Mutations in a minibinder against FlgN

The target is the flagellar protein FlgN from Piscirickettsia.

Target sequence: MKSKNICSLLDKKLILLNQLLDFLEQETLALQNLAQAELQQIAKAKETCLTQLSPLALAHENLLIEKSYDCTHEGMLDYIQQEVSGKEQAQAKQLWLDITLTLRKCKQINEANGLVIQINQAQISSMLNVIKGAEENTYSSQGAKESTASIKNPRSTA

Starting binder sequence: SRELIRAYQELMADMANDEPEVDLEDLDDPETRAAYFEVYRRGLRRLARYQDIAQAFLDRILV

This is the structural model for those sequences.
């Protein structure tokens, strides 16, 4: 006989999702401040959260599969209605709602952080181009006779 | 799932092996300044991949 408590499983998932949400919010702030060392620490903390979430997600799906429920939102609602009894049913419904909302927030913030990362990548690439262009222009203006007009030759690939 | 977490972990290990030391006290030197920004750019590339992996993981979690 396995000791399977859906409320215990859901509670553990929710705790880890709230921790992940907190790290994602910290990441948003660290991106605004360009705090590279903090961003690396947050990436490590997020990895730990995902590593702990993975076996819980598998165990959750296995509970549904064992009882022949679909691994979907609707399947989970059916599972709670049919397999969870008494006051645990109300508790499971509340935990499931909180998980769904917290996961949605995590996805939204992670997506927004991805866009900020893309913007920062473009800015750094531009800064590097300016630094390298200024360095080359200083050297070239001192002694080189090569015309920048020769760059327009479309046959240069030969 | 587990493949996504392994990919995340491999990216973190690669960071530890590929990051050069940059002397921040010599940022007036253009070569040192370029090296600093190159390190930061590579850090942002890893963050972008961490973010992509996390998104894929979250999209697979039962909801």
């Amino acid at each position: 006989m396995k000791s399977k408590n859906i409320c215990s499983l859901l509670d553990k998932k929710l705790i880890l999702l709230n921790q992940l949400l907190d790290f994602l919010e910290q990441e948003t702030l660290a991106l605004q401040n360009l705090a590279q060392a903090e961003l690396q620490q947050i990436a490590k903390a997020k990895e730990t959260c995902l590593t702990q979430l993975s076996p819980l997600a598998l165990a959750h799906e296995n509970l549904l599969i064992e009882k022949s429920y679909d691994c979907t939102h609707e399947g989970m609602l059916d599972y709670i209605q049919q397999e969870v009894s008494g006051k645990e049913q109300a508790q499971a419904k509340q935990l499931w709602l909180d998980i769904t909302l917290t996961l949605r927030k995590c996805k939204q913030i992670n997506e927004a952080n991805g866009l900020v990362i893309q913007i920062n990548q473009a800015q750094i690439s531009s800064m590097l181009n300016v630094i390298k262009g200024a360095e080359e222009n200083t050297y070239s203006s001192q002694g080189a006779k090569e015309s920048t007009a020769s760059i327009k030759n479309p046959r240069s690939t030969a | 799932s587990r493949e996504l977490i392994r990919a995340y972990q491999e990216l973190m290990a690669d960071m530890a092996n590929d990051e050069p030391e940059v002397d921040l006290e010599d940022l007036d030197d253009p070569e040192t300044r370029a090296a600093y920004f190159e390190v930061y750019r590579r850090g942002l590339r890893r963050l972008a991949r961490y973010q992509d992996i996390a998104q894929a993981f979250l999209d697979r979690i039962l909801v």

All structures and effects described here are computed predictions, plausible but unverified by experiment.

1. The sequence containing I5M and L62I is predicted to bind with unchanged tightness. In the binder's first helix, M5 rests against target L50 and T51, as I5 does. In the C-terminal tail, I62 keeps target C71, T72 and W96 and trades H60 for E61. Both mutations preserve hydrophobic character, which may be why little changes. The starting design remains the parent sequence.

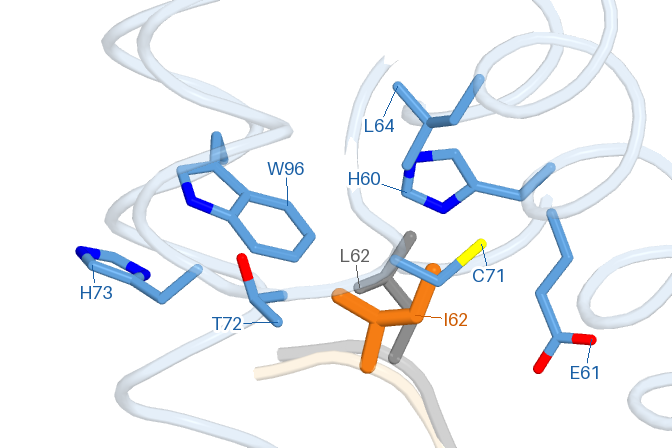
L62I near target H60, E61, C71, T72 and W96, with the old side chain gray, the new one orange and target residues blue. Dashes in these pictures mark polar contacts in a single prediction; some don't hold up in repeat predictions, and the text doesn't count them.

2. Here's my read on M12Y and L47F: probably no real difference in predicted affinity. Y12, in the first helix, keeps target A43 and K44 but loses E47. F47, in the second helix, keeps target L39, leaves I117 and reaches Q36 and Q40. The rings seem to redistribute contact without improving it, and neither is kept.

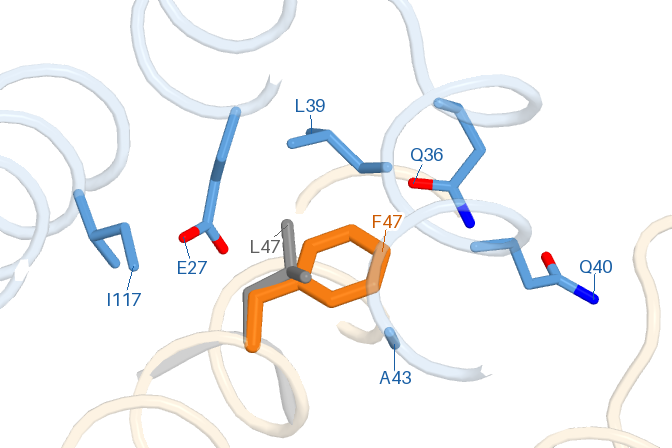
L47F near target Q36, L39, Q40 and I117.

3. It is F37Y and Q51A whose consequences are reported here: predicted binding holds. Both lie in the second helix. Y37 covers the same hydrophobic target patch as F37: I124, M127, L128 and I131. A51 loses the glutamine's side-chain contacts with target N110 and G114, but its backbone still hydrogen-bonds to N110. The parent sequence stays.

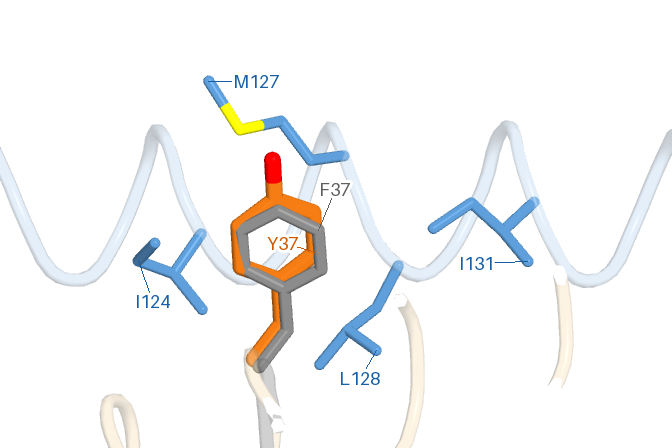
F37Y against target I124, M127, L128 and I131.

4. Change: A16E and A54V. Predicted effect on the binder's hold: tighter. Position 16, in a loop, has no lasting target contact before or after. In the second helix, A54 only grazes target L50 and N110, whereas the bulkier V54 sits against N110. Binder I61 also gains target A57, while binder Y40 loses target L34. Valine filling a small gap is a reasonable inference, but neither mutation is tested alone. This candidate becomes the parent sequence.

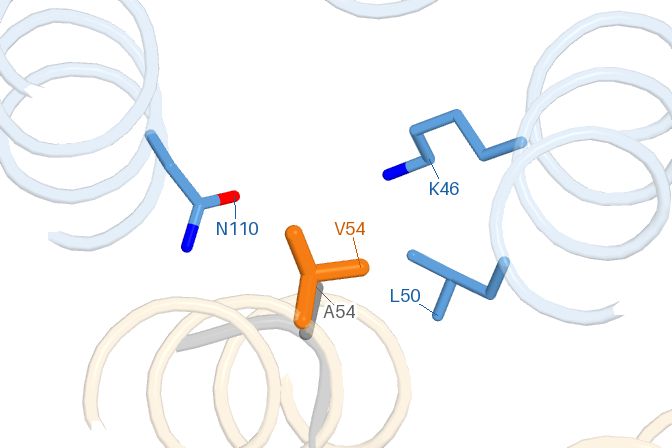
A54V near target K46, L50 and N110.

5. The sequence containing E38W and Y40F is expected to bind as tightly as the parent sequence. In the second helix, W38 stays on target L128 but gives up the glutamate's salt bridge to K132. F40 keeps target Q36 and adds L34 and I124. Added hydrophobic contact may offset the lost charge pair, or both may matter little. Neither mutation is retained.

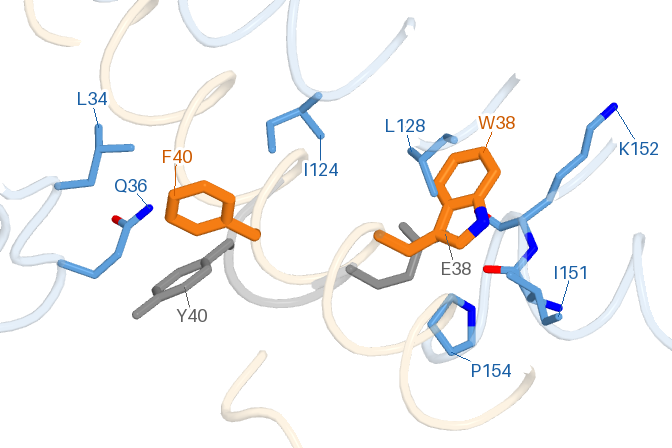
Y40F and E38W near target L34, Q36, I124 and L128.

6. My read on R33K and V63I: modelled affinity is probably unchanged. K33, in the second helix, settles against target I131, which R33 only brushes. At the tail's tip, V63 skims target T72 and H73, while I63 meets H60, E61, C71, T72 and W96. The contacts do not explain why this brings no gain. The parent sequence stands.

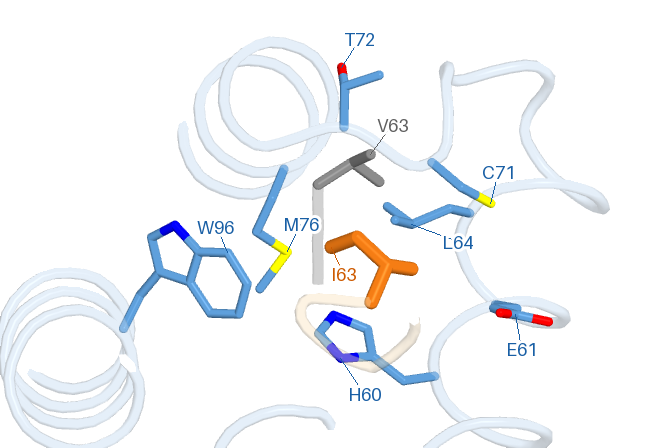
V63I near target H60, E61, C71, T72 and W96, with the old binder laid onto the new pose.

7. For E38D and L62W, the computed consequence is that binding holds. The shorter D38 loses the salt bridge to target K132 and most of its contact with L128. W62 keeps target H60 and W96, adds E61, L64, C71 and M76, and hydrogen-bonds to K13 and the C71 backbone. The tail evidently has room for a large ring, though any benefit could be masked by D38. Both are set aside.

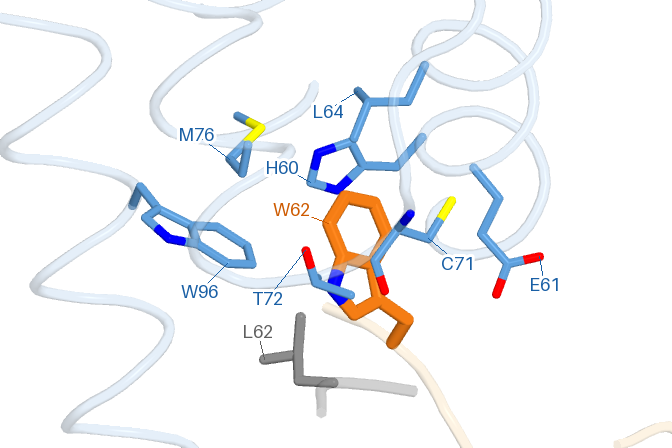
L62W among target H60, E61, L64, C71, M76 and W96.

8. Change: Y8M and Q9E. Predicted effect on the binder's hold: looser. In the first helix, Y8 lies against target A43, E47 and L50 and hydrogen-bonds to the A43 backbone. M8 has no hydroxyl and keeps only E47 and L50. Q9 hydrogen-bonds to target E47, whereas E9 puts a negative charge beside it. The lost bonds and the repulsion are plausible causes, but this candidate cannot separate them. The parent sequence keeps Y8 and Q9.

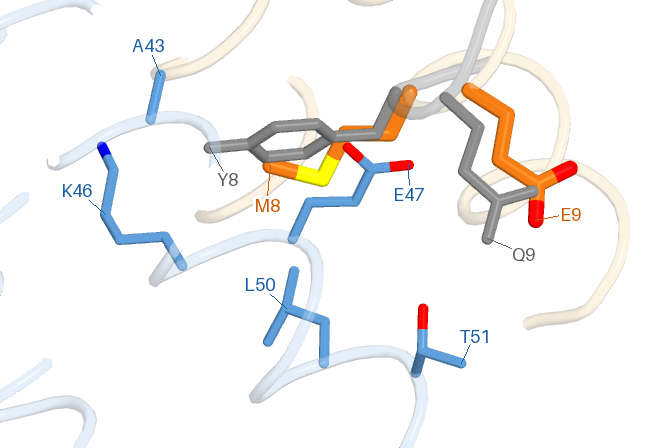
Y8M and Q9E near target A43, E47 and L50.

9. The sequence containing F37Y and L47M is predicted to bind with the same tightness. Y37 keeps target M127, L128 and I131 and picks up I124. The flexible M47 keeps target L39 and extends to I117. These modest additions leave the hydrophobic chemistry much as it is, and the patch again appears to accept either ring. Neither is carried forward.

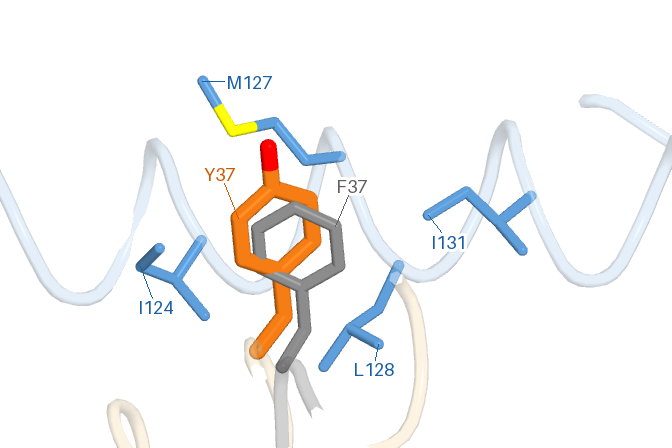
F37Y beside target I124, M127, L128 and I131.

10. Here's my read on R2V and L47M: probably no shift in predicted affinity. Near the binder's N-terminus, R2 only brushes target S54 and L58, and V2 makes no persistent contact. M47 again adds target I117 to L39. Two neutral results with different partners suggest that methionine offers little over leucine here. The parent sequence is unchanged.

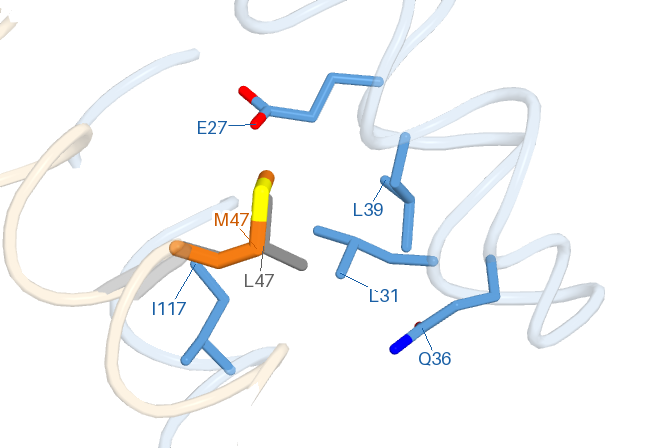
L47M near target Q36, L39 and I117.

11. The consequences of Q9F and Y40V come next: modelled binding holds. F9 cannot form the glutamine's hydrogen bond to target E47 and hardly reaches it. V40 leaves target Q36 for I124. The Q9 bond thus looks dispensable, which points to Y8M or the charge of E9 for the loss in candidate 8. Neither mutation is adopted.

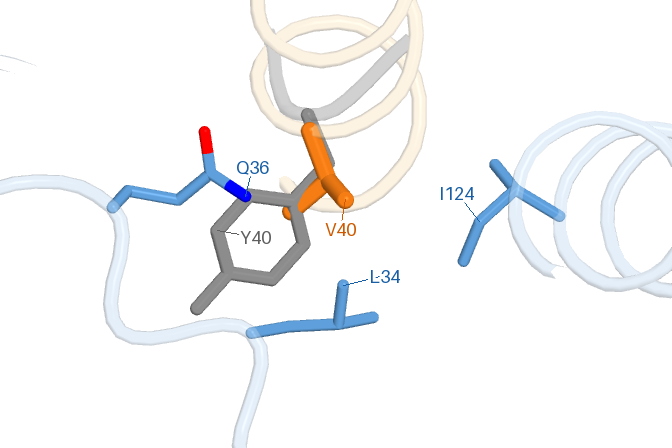
Y40V near target L34, Q36 and I124.

12. Change: R60K and I61T. Expected effect on the binder's hold: neither tighter nor looser. At the end of the second helix, K60 loses the arginine's faint contact with target E61. In the tail, the smaller, polar T61 gives up target A57 and L103 and only grazes E61. Those hydrophobic contacts apparently contribute little. The parent sequence stays.

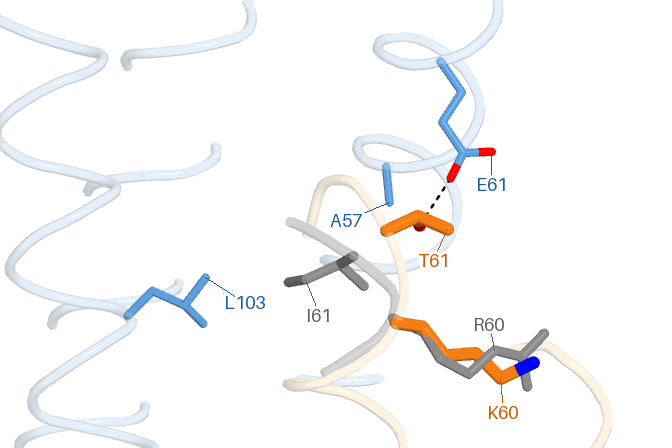
I61T and R60K near target A57, E61 and L103.

13. The sequence containing Y40Q and L47R is predicted to bind more tightly. Binder Y40 simply rests on target Q36, whereas glutamine hydrogen-bonds to it and touches target L34. Binder L47 contacts only target L39. R47 lies along target L39, Q40 and I117 and hydrogen-bonds to Q36, Q40 and the L39 backbone. Binder Y50 also gains a hydrogen bond to target Q40. Arginine's long stem and polar tip seem to suit this mixed surface, supplying bonds that phenylalanine and methionine cannot, though the pair shares the credit. This candidate becomes the parent sequence.

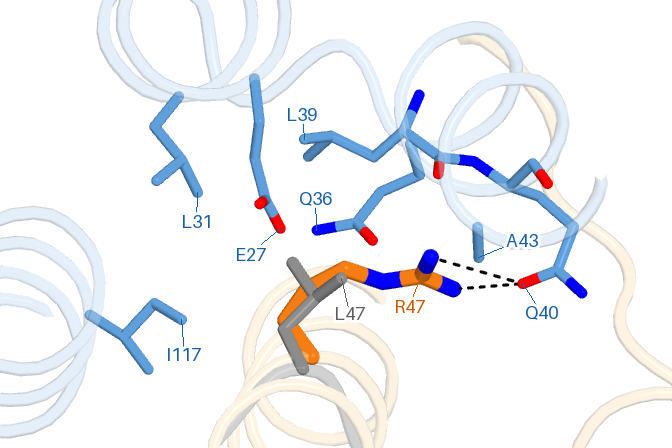
L47R among target Q36, L39, Q40 and I117.

14. My read on A34R and Q51A: probably no real change in computed affinity. In the second helix, R34 keeps the alanine's contact with target I131 and adds a salt bridge to E135. A51 again retains only its backbone hydrogen bond to target N110. A second neutral result suggests that the Q51 side chain is not essential. Neither mutation is kept.

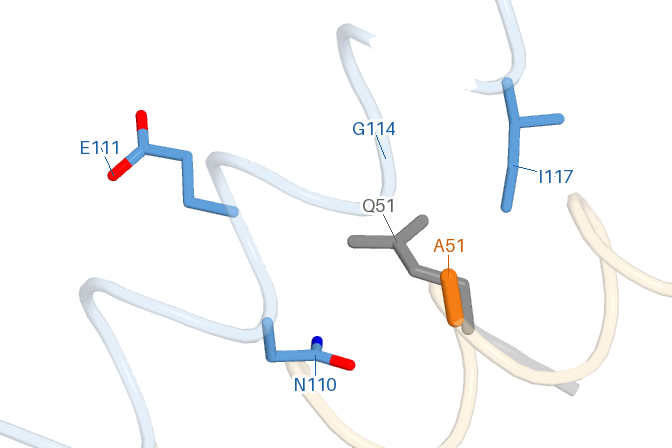
Q51A near target N110 and G114.

15. With A34E and Q51N, the predicted consequence is that binding holds. E34 still touches target I131 but brings a like charge near E135. The shorter N51 hydrogen-bonds to both the backbone and side chain of target N110 and loses G114. Either charge is tolerated at binder position 34, perhaps because solvent screens it at the edge of the interface. The parent sequence stands.

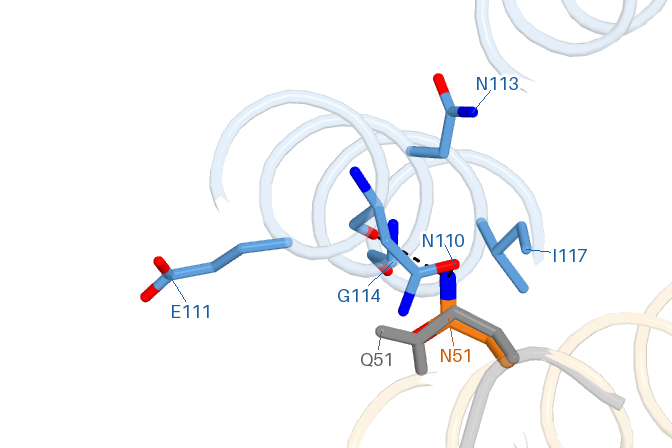
Q51N near target N110 and G114.

16. Change: Q9R and R45W. Predicted effect on the binder's hold: neither tighter nor looser. R9 replaces the hydrogen bond to target E47 with a salt bridge and also hydrogen-bonds to T51. In the second helix, W45 only skims target Q121, as R45 does. The contacts do not explain why the complementary charge brings no gain. Neither is adopted.

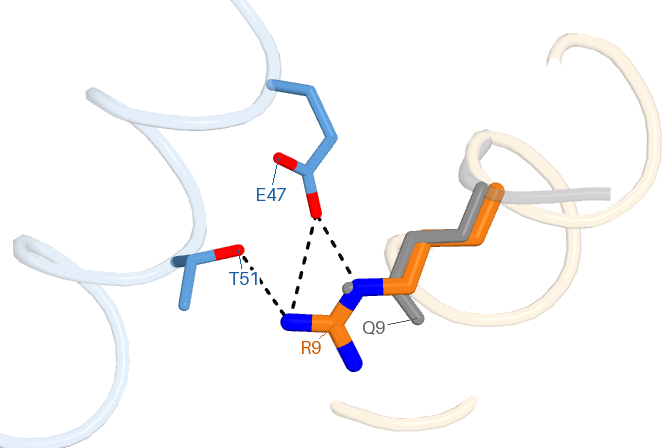
Q9R near target E47 and T51.

The best design overall is candidate 13, which carries A16E, Y40Q, L47R and A54V and is predicted to bind more tightly than the start.

Final binder sequence: SRELIRAYQELMADMENDEPEVDLEDLDDPETRAAYFEVQRRGLRRRARYQDIVQAFLDRILV

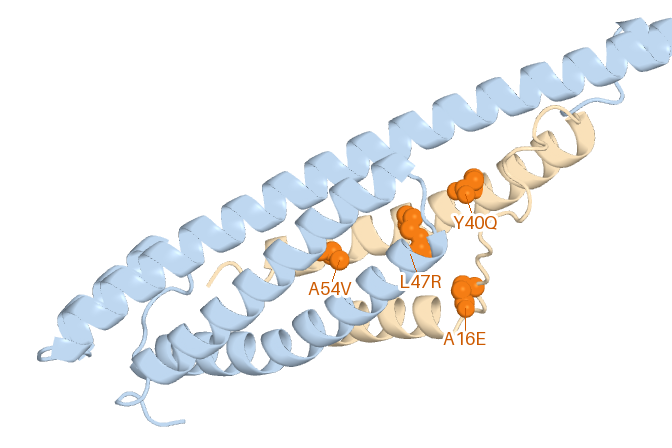
The whole final complex, with the target pale blue, the binder pale orange and side chains that differ from the start as orange spheres.

The predictions favor a binder whose second helix carries most of the interface. An aromatic at 37 covers target I124, M127, L128 and I131, while binder F57 and L58 provide hydrophobic contact around target L50 and L103. These contacts persist, but their necessity is untested. The predicted gains come with glutamine at 40 and arginine at 47, hydrogen-bonding around target Q36, L39 and Q40, and with valine at 54 against target N110, paired with E16.

In the first helix, the predictions favor keeping Y8 against target A43 and avoiding an acid at position 9 beside target E47, although those mutations are only tested together. Binder positions 34, 38, 51 and the tail tolerate varied side chains, and candidates adding salt bridges or tail contacts show no predicted gain.